# Substitutions in a nanobody against a bacterial DsrE family protein

The target was a DsrE family protein from bacteria: MKKVAIFVHAGENELGRAVHGLLYAQEIHEAGGEVKLIFDGQGTLWIPRFEDPSHPMNPLYKKVKDLGVIEACEYCAGAFGAKEDIQKASIASVNEYEGHASIAKLISEDYQIITL

The starting binder was this nanobody, numbered sequentially rather than by an antibody scheme: ELQLVESGGGLVQAGGSLTVSCAASGRTSDLFVMGWSRQAPGKERELVAGILRSGYRFYADTVKGRFTISRDNAKNTLYLQMNSLKPEDTAMYYCAAARDSPDEPDKVYWGQGTQVTVSG

Here is the predicted structure of the unmutated complex.
């Protein structure tokens, strides 16, 4: 079984990169893989954007969210002002290394890393 | 600038079918997603179907199996075929789009809407 962690750093002008995080996570999960989709840096702002029911990507976002694979960097969510929105969405915050997701832990657990 | 114009709305009996259209004009080459939203009286707007530039289609659970989204790239026209219509499908239907462009942050472009009323 493949283990993949996808980090989304995409800025607000990079809808395509952010959406590919959703698509990759869905495909890997459907193929029986273990996946984490981690919104990191300014990419944490995609969570409140996709949570908006009027956003065209909201239905695909909700489908991926329901898989339980979405996480957000706790420090970065705070720094970019997304922390409350992420908490309201019930998205898990990770803070395993200095308030961030731990790359070293993921690598030690045999995750392949994709950054977007 | 992008302009979205819907048409094809009307009154239809429950169980019937209707197709609504959305003509896109202006800069369309960097559209990443187009979709259909609806808003019923007293409710929030919800997106019911979307299609990516790649052709990948997705639907809200409330319309899956009954609605089909499609796009004619030659005409820059988005369609929503609605079958097995129910009174609860009554709403103003809006065309929506978003770009993948380095020139601007993510935002949703909207048409003015077309009314679909399902009676019976």
């Amino acid at each position: 079984m493949k283990k993949v962690a996808i980090f989304v750093h995409a800025g607000e002008n990079e809808l395509g990169r952010a959406v590919h995080g959703l698509l990759y996570a869905q495909e890997i999960h459907e193929a029986g893989g273990e996946v984490k989709l981690i919104f990191d840096g300014q990419g944490t702002l995609w969570i409140p954007r996709f949570e908006d029911p009027s956003h065209p990507m909201n239905p695909l976002y909700k489908k991926v969210k329901d898989l339980g694979v979405i996480e957000a960097c706790e420090y970065c969510a705070g720094a970019f002002g997304a922390k409350e929105d992420i908490q309201k969405a019930s998205i898990a915050s990770v803070n395993e290394y200095e308030g961030h997701a731990s790359i070293a832990k993921l690598i030690s657990e045999d995750y392949q890393i994709i950054t977007l | 600038e992008l302009q979205l114009v819907e048409s094809g709305g009307g009154l239809v009996q429950a169980g019937g079918s209707l197709t609504v259209s959305c003509a896109a004009s202006g800069r369309t080459s960097d559209l990443f997603v187009m979709g259909w939203s609806r808003q019923a009286p007293g409710k929030e707007r919800e997106l019911v179907a979307g299609i990516l530039r790649s052709g990948y289609r997705f639907y809200a659970d409330t319309v899956k199996g009954r609605f089909t989204i499609s796009r004619d790239n030659a005409k820059n026209t988005l369609y929503l075929q609605m079958n097995s219509l129910k009174p609860e499908d009554t709403a103003m239907y809006y065309c929506a789009a978003a770009r993948d462009s380095p020139d601007e942050p993510d935002k949703v472009y909207w048409g003015q809407g077309t009314q679909v009323t399902v009676s019976g």

Every structure and outcome here was predicted by computer, and none was tested experimentally.

## Round 1: Ser101Asp and Asp106Glu

With Ser101Asp and Asp106Glu, predicted engagement of the target waned sharply. Both positions lay in CDR3, the nanobody's third binding loop. Ser101 had only grazed the target's Asn13, but Asp106 had packed against target Trp46 and hydrogen bonded to target His55, while its backbone paired with that of target Glu12. The variant could not be placed reliably, and the starting design remained the current lead.

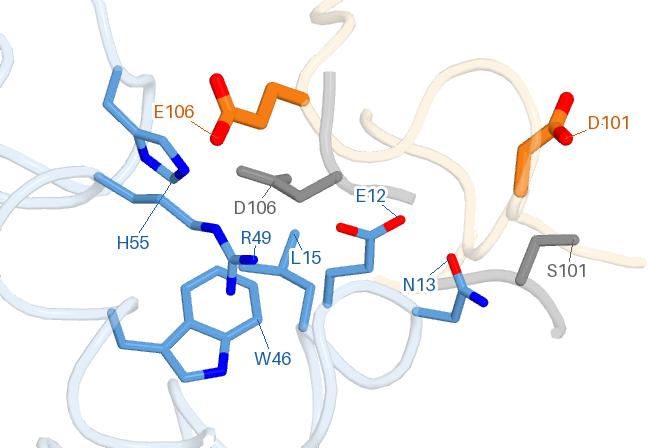
Asp106Glu and Ser101Asp, with old side chains in gray and new ones in orange, beside target Glu12, Asn13, Trp46 and His55 in blue. Only one of the repeated predictions is pictured each time, with dashes for its possible hydrogen bonds; the text goes by what most predictions agree on, which may be fewer bonds.

## Round 2: Asp106Glu

Next it was Asp106Glu alone, and predicted binding worsened greatly. Glutamate kept the charge and added just one methylene group, yet no dependable complex emerged. In this background, it seemed, the longer side chain could not stand in for aspartate beside the target's Trp46 and His55.

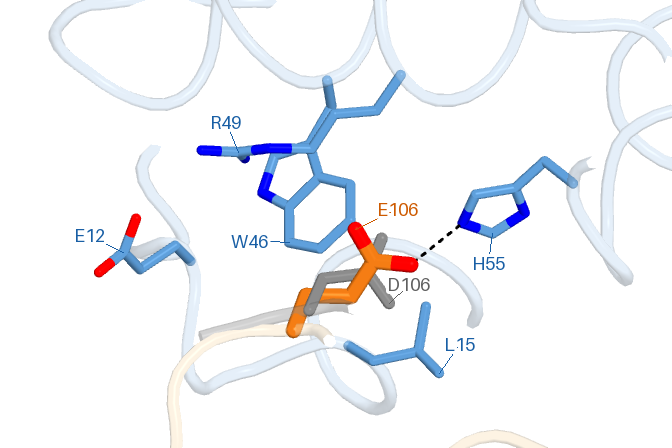
Asp106Glu with target Glu12, Trp46, Arg49 and His55.

## Round 3: Phe58Thr and Ser101Asp

Phe58Thr with Ser101Asp: a far worse binder, by prediction. In CDR2, Phe58 had spread its ring over the target's Pro56, Met57, Pro59 and Leu60. A small, polar threonine probably could not cover that hydrophobic patch, although the variant's position was uncertain and the CDR3 substitution may have contributed.

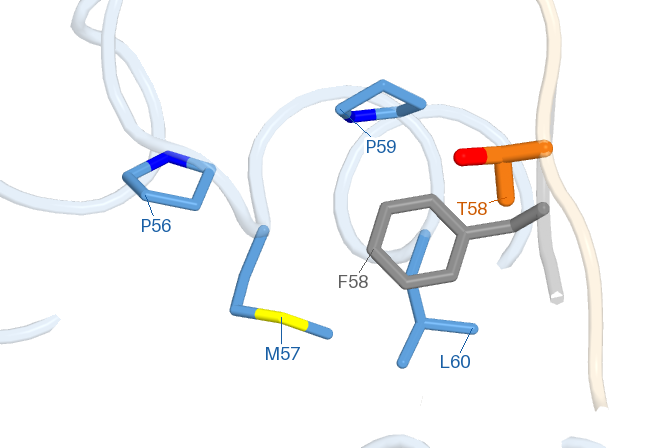
Phe58Thr beside target Pro56, Met57, Pro59 and Leu60.

## Round 4: Leu52Ile and Asp100Phe

Modelled engagement by the Leu52Ile and Asp100Phe variant fell steeply, leaving no credible arrangement. Leu52 in CDR2 had rested on target Met57, and Asp100 in CDR3 had hydrogen bonded to the backbone of target Leu15 and Gly16. A phenyl ring offered no way to make those bonds. That was a plausible cause, though the altered branching at position 52 could not be excluded.

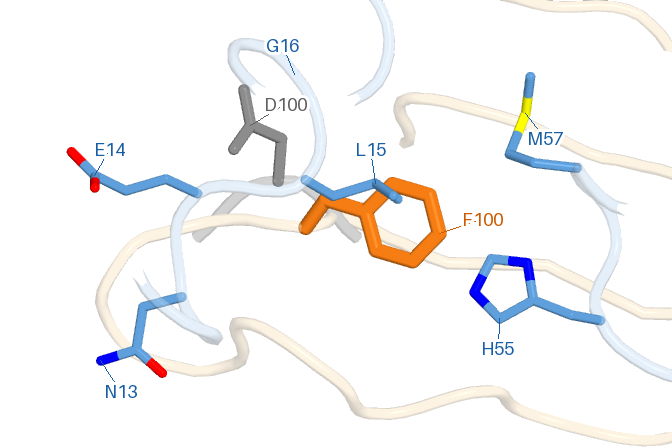
Asp100Phe, with the variant laid onto the earlier design's pose, near target Asn13, Glu14, Leu15 and Gly16.

## Round 5: Ala96Arg, Pro102Glu, Asp106Asn and Val108Leu

Here it was Ala96Arg, Pro102Glu, Asp106Asn and Val108Leu together, and computed binding deteriorated badly. Within CDR3, Ala96 had brushed target Pro56, the Pro102 backbone had hydrogen bonded to target Asn13, and Val108 had leaned on target His55 and Pro56. The variant added bulk, gave up a stiffening proline and neutralized position 106. With no trustworthy complex, those effects could not be separated.

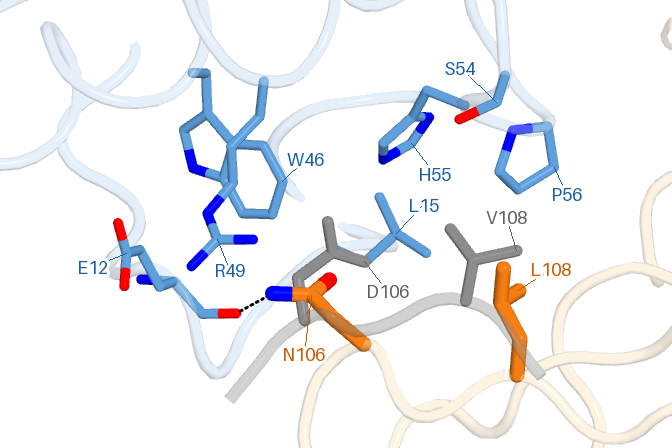
Asp106Asn and Val108Leu with target Glu12, Trp46, His55 and Pro56.

## Round 6: Val33Tyr and Pro105Lys

Val33Tyr with Pro105Lys: a much poorer predicted binder, without a settled position on the target. Val33 in CDR1 had sat against target Pro56 and Met57, and Pro105 in CDR3 against target Glu12. Tyrosine may have been too large for the space, or losing proline may have loosened the loop.

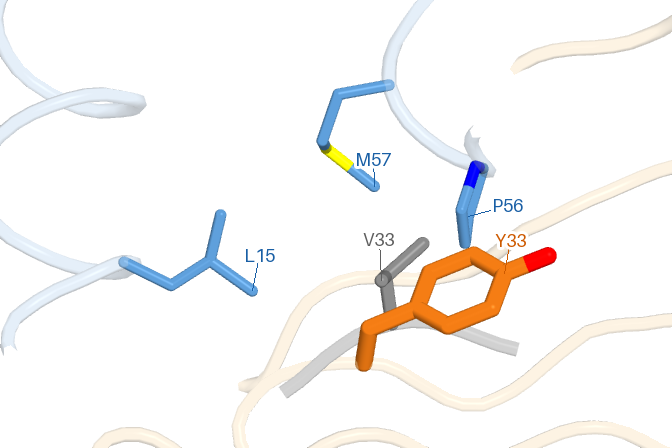
Val33Tyr near target Leu15, Pro56 and Met57.

## Round 7: Glu104Asp

Predicted engagement by the Glu104Asp variant waned. Glu104 in CDR3 had just reached target Asn13, whereas the shorter aspartate made no consistent contact. Nearby, the binder's Pro105 settled against Asn13, and its Asp106 gained packing and a salt bridge with target Arg49. But binder Pro102 lost its backbone hydrogen bond to Asn13, and binder Val108 left target His55. A residue that hardly met the target apparently still influenced how the loop lay.

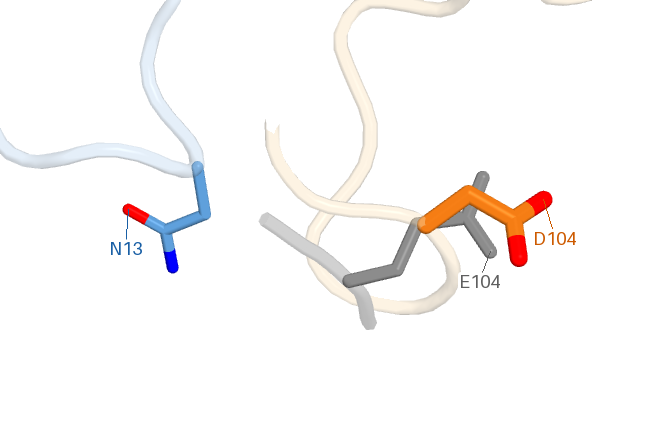
Glu104Asp beside target Asn13.

## Round 8: Ala98Trp

Then it was Ala98Trp, and expected binding worsened drastically. This CDR3 alanine had lightly touched the target's Leu15 and Pro56. With tryptophan there, no convincing fit was found, which suggested too little room for an indole ring.

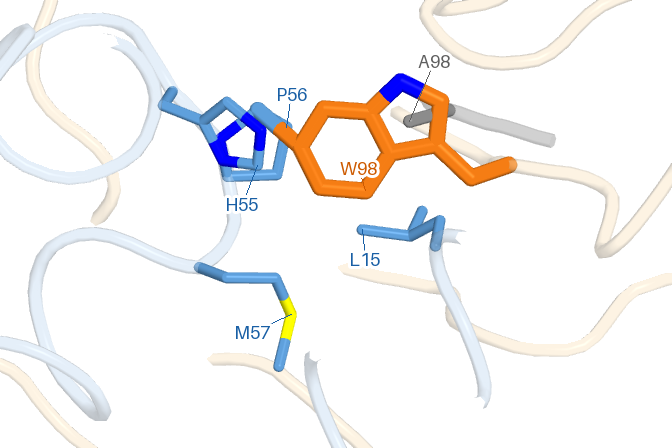
Ala98Trp among target Leu15, His55, Pro56 and Met57.

## Round 9: Asp106Leu

Asp106Leu: a worse binder in the prediction. Leucine packed against target Glu12 and Arg49, but gave up aspartate's hydrogen bonds to target His55 and the Glu12 backbone, along with the contact with target Trp46. As in round 7, binder Pro105 met target Asn13, while binder Pro102 lost its bond there and binder Val108 parted from His55. Nonpolar packing seemed to replace the polar network only in part.

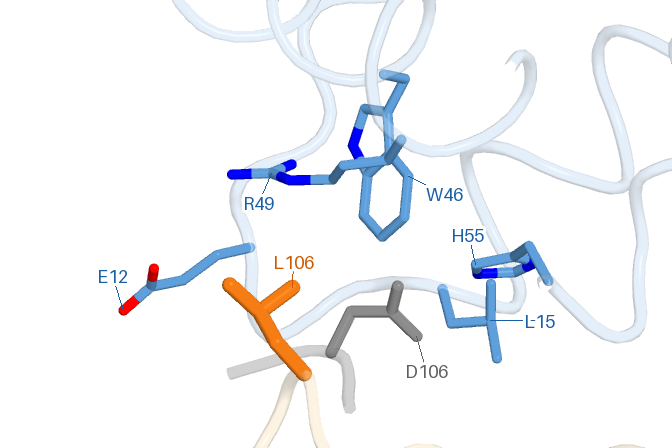
Asp106Leu with target Glu12, Trp46, Arg49 and His55.

## Round 10: Phe58Tyr and Val108Ile

With Phe58Tyr and Val108Ile, modelled engagement intensified. The binder's Tyr58 still covered target Pro56, Met57, Pro59 and Leu60, and added a hydrogen bond to the Pro56 backbone. Its Ile108 kept valine's contacts with target His55 and Pro56, and its framework Leu47 now reached His55 too. The added hydroxyl, the slightly larger aliphatic side chain, or both may have helped. Both substitutions were carried forward as the current lead.

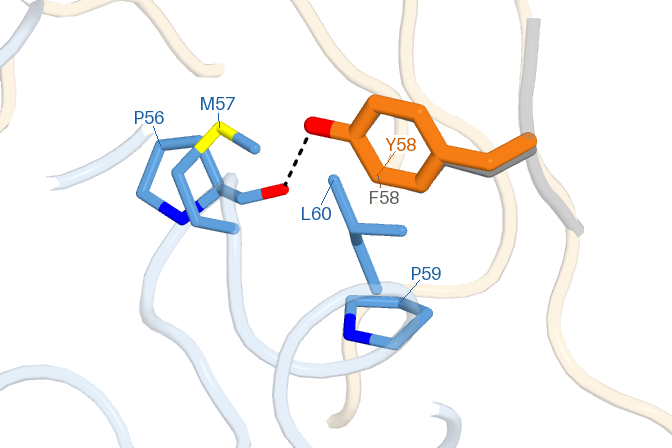
Phe58Tyr beside target Pro56, Met57, Pro59 and Leu60.

## Round 11: Ser101Asp

Now it was Ser101Asp on its own, and predicted binding improved. Aspartate only skimmed target Asn13, as serine had, so the contacts did not explain the gain. The result did suggest that the partner substitutions had been the trouble in rounds 1 and 3, though the background had since changed. Asp101 joined the current lead.

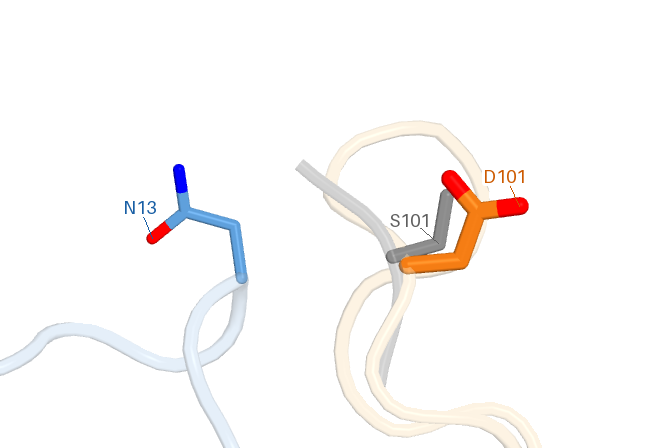
Ser101Asp beside target Asn13.

## Round 12: Phe32Tyr and Asp106Leu

Phe32Tyr with Asp106Leu: a far weaker binder, as computed, with no reliable placement. Phe32 in CDR1 had lain against target Leu15, Gly16 and Val19, a nonpolar surface that might not welcome a hydroxyl. In the current lead, Asp106 also held target Arg49 through packing, a backbone hydrogen bond and a salt bridge. Leucine could not supply that charge and had already fared poorly alone, so the tyrosine's share remained unknown.

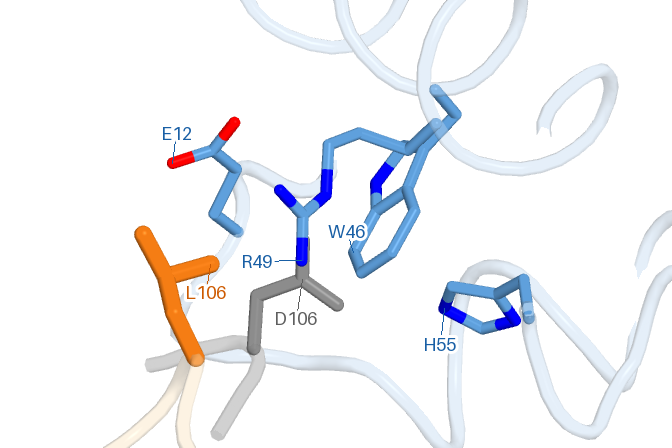
Asp106Leu, with the variant superimposed on the earlier design's pose, near target Glu12, Trp46, Arg49 and His55.

## Round 13: Val33Leu and Asp101Ile

Predicted engagement by the Val33Leu and Asp101Ile variant dropped sharply. Yet binder Leu33 still met target Pro56 and Met57, and binder Ile101 still grazed target Asn13. The differences lay elsewhere. The binder's Phe32 traded target Leu15 for His20, and its Asp100 now bonded to the backbone of target Leu15 and Gly16 through its own backbone instead of its side chain. Either substitution might have unseated that carboxylate.

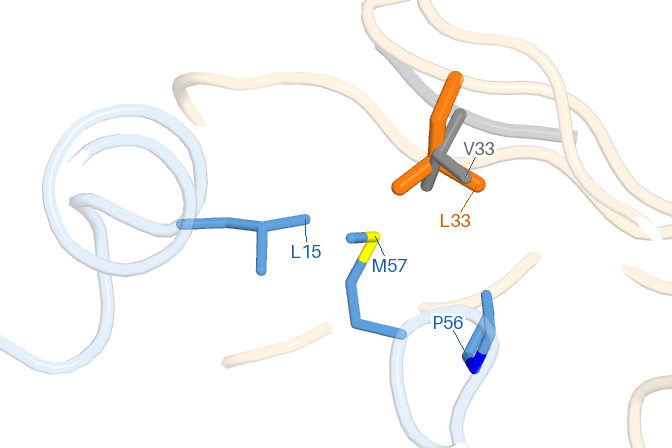
Val33Leu near target Leu15, Pro56 and Met57.

## Round 14: Phe32Leu and Asp100Ile

This time it was Phe32Leu with Asp100Ile, and modelled binding worsened severely. Both original residues had addressed the target's Leu15 and Gly16, one with an aromatic ring and the other with hydrogen bonds. Aliphatic replacements offered neither feature, which may be why no well-defined complex formed.

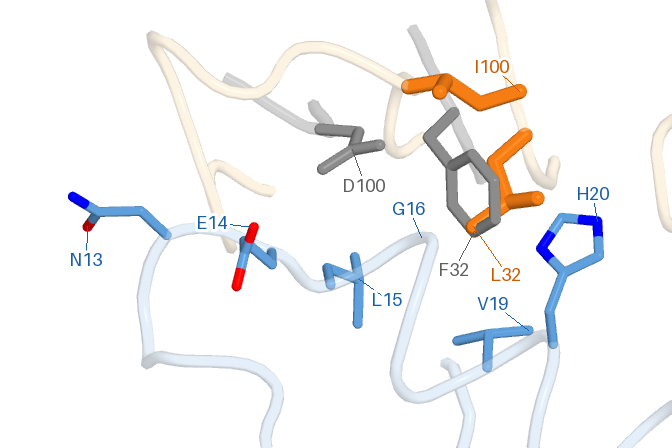
Phe32Leu and Asp100Ile with target Leu15, Gly16, Val19 and His20.

## Round 15: Phe32Tyr, Arg57Thr, Tyr58Phe and Ile108Val

Phe32Tyr, Arg57Thr, Tyr58Phe and Ile108Val: a much worse predicted binder, of uncertain orientation. The last two undid round 10, removing the hydroxyl near target Pro56. Since the starting design had docked with Phe58 and Val108, suspicion also fell on the binder's Tyr32 and on the loss of its Arg57, although that CDR2 arginine had made no lasting target contact.

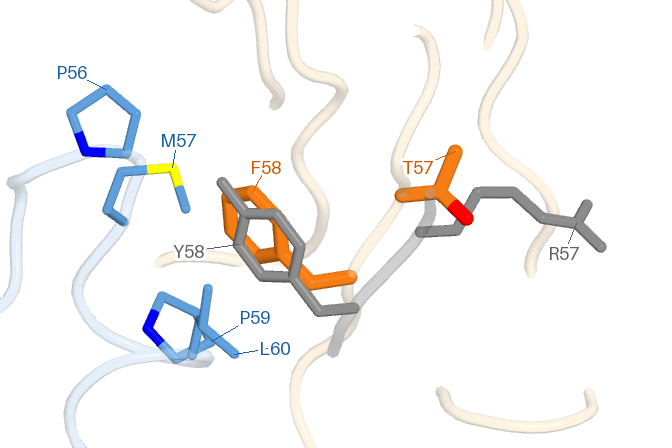
Tyr58Phe and Arg57Thr with target Pro56, Met57, Pro59 and Leu60.

## Round 16: Arg53Asn, Arg99Tyr, Asp106Glu and Lys107Glu

With Arg53Asn, Arg99Tyr, Asp106Glu and Lys107Glu, computed engagement intensified. Position 53 in CDR2 and position 107 in CDR3 had no regular target contact before or after, and binder Tyr99 merely brushed target Leu15, as arginine had. Binder Glu106 kept the hydrogen bonds to target Glu12 and His55, the packing against Trp46 and the salt bridge with Arg49. It gained packing against His55 while losing its other contacts with Arg49. Binder Pro102 recovered its backbone bond to target Asn13 as binder Pro105 lost contact there.

So the glutamate that had fared so badly in round 2 was accommodated in a different setting. The other substitutions removed three positive charges and added a negative one, which may have altered the electrostatics or the loop's shape, but none could be credited individually. All four entered the current lead.

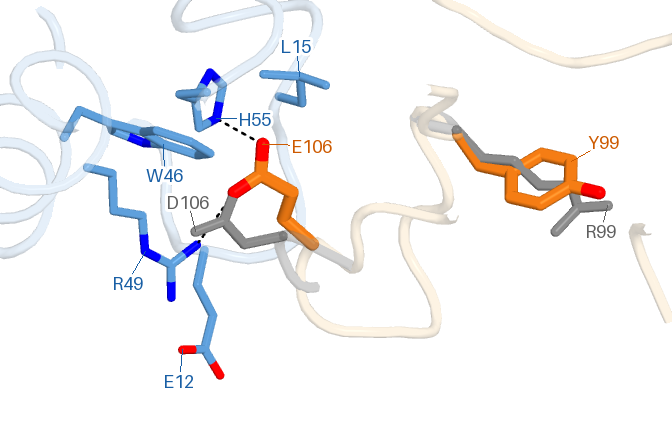
Asp106Glu and Arg99Tyr with target Glu12, Leu15, Trp46, Arg49 and His55.

## Round 17: Val33Trp, Tyr56Thr, Ala98Trp and Glu106Lys

It was then Val33Trp, Tyr56Thr, Ala98Trp and Glu106Lys, and predicted binding worsened greatly, with no believable docking. Tyr56 in CDR2 had packed against target Leu23 and Leu60 and hydrogen bonded to target Gln26, a span probably beyond threonine. The tryptophans risked crowding, and lysine reversed the charge that had paired with target Arg49. Any of these could have contributed.

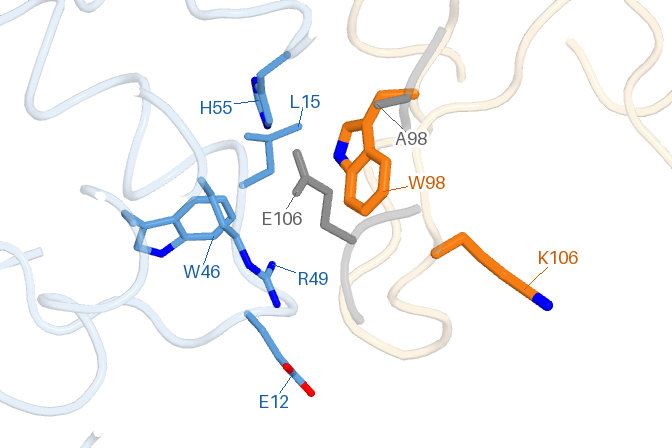
Glu106Lys and Ala98Trp, with the variant overlaid on the earlier design's pose, near target Leu15, Trp46, Arg49 and His55.

## Round 18: Tyr56Met, Asp100Thr, Glu106Ser and Ile108Thr

Tyr56Met, Asp100Thr, Glu106Ser and Ile108Thr: a far poorer binder, as modelled, and one that could not be positioned with confidence. Gone were the hydroxyl facing target Gln26 and the carboxylates facing target Leu15, Gly16 and Arg49, while a polar group replaced hydrocarbon beside target Pro56. The damage could not be apportioned, and the current lead stood.

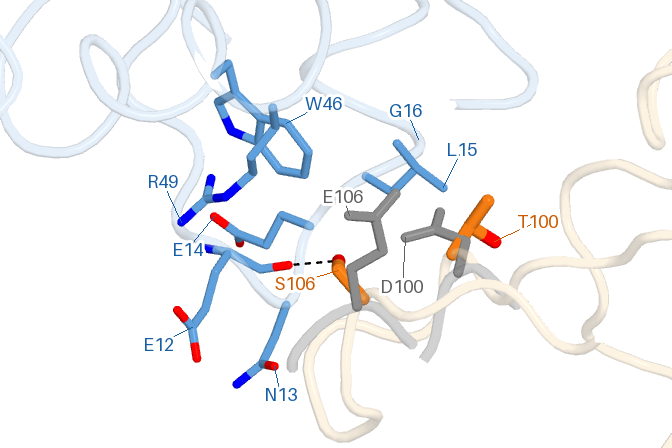
Glu106Ser and Asp100Thr with target Glu12, Leu15, Gly16, Trp46 and Arg49.

## The substitutions carried forward

The best design overall came from round 16 and carried Arg53Asn, Phe58Tyr, Arg99Tyr, Ser101Asp, Asp106Glu, Lys107Glu and Val108Ile. It was predicted to bind far better than the starting nanobody, with a confidently modelled interface.

Its sequence was: ELQLVESGGGLVQAGGSLTVSCAASGRTSDLFVMGWSRQAPGKERELVAGILNSGYRYYADTVKGRFTISRDNAKNTLYLQMNSLKPEDTAMYYCAAAYDDPDEPEEIYWGQGTQVTVSG

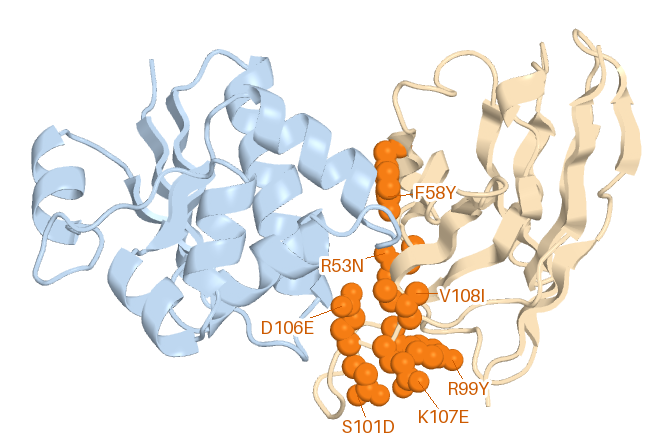
The whole final complex, with the target in pale blue, the binder in pale orange and side chains that differ from the start as orange spheres.

## What this target wanted from a binder

The predictions favored hydrophobic cover over the target's Pro56, Met57, Pro59 and Leu60. On the binder, that meant an aromatic ring at 58, with Tyr58 and Ile108 the preferred pairing, and modest aliphatic side chains at Val33, Leu47 and Leu52. Binder Tyr56 extended the cover to target Leu23 and bonded to Gln26, while binder Phe32 covered target Leu15, Gly16 and Val19. The framework contributed too, pairing the Leu47 backbone with target Pro53 and resting Trp110 on target Ser54.

They also favored an acidic CDR3: Asp100 for the backbone of target Leu15 and Gly16, aspartate at 101 despite its minimal contact, and a carboxylate at 106 for target His55 and Arg49. Whether glutamate served at 106 depended on the surrounding sequence.

The clearest things to avoid, each tested alone, were tryptophan at binder position 98, leucine at 106 and shortening Glu104 to aspartate. Enlarging the binder's Val33, shrinking its residue 58, or replacing its Phe32, Tyr56, Asp100 or CDR3 prolines also accompanied large predicted losses, but always alongside other substitutions, so those warnings were less certain.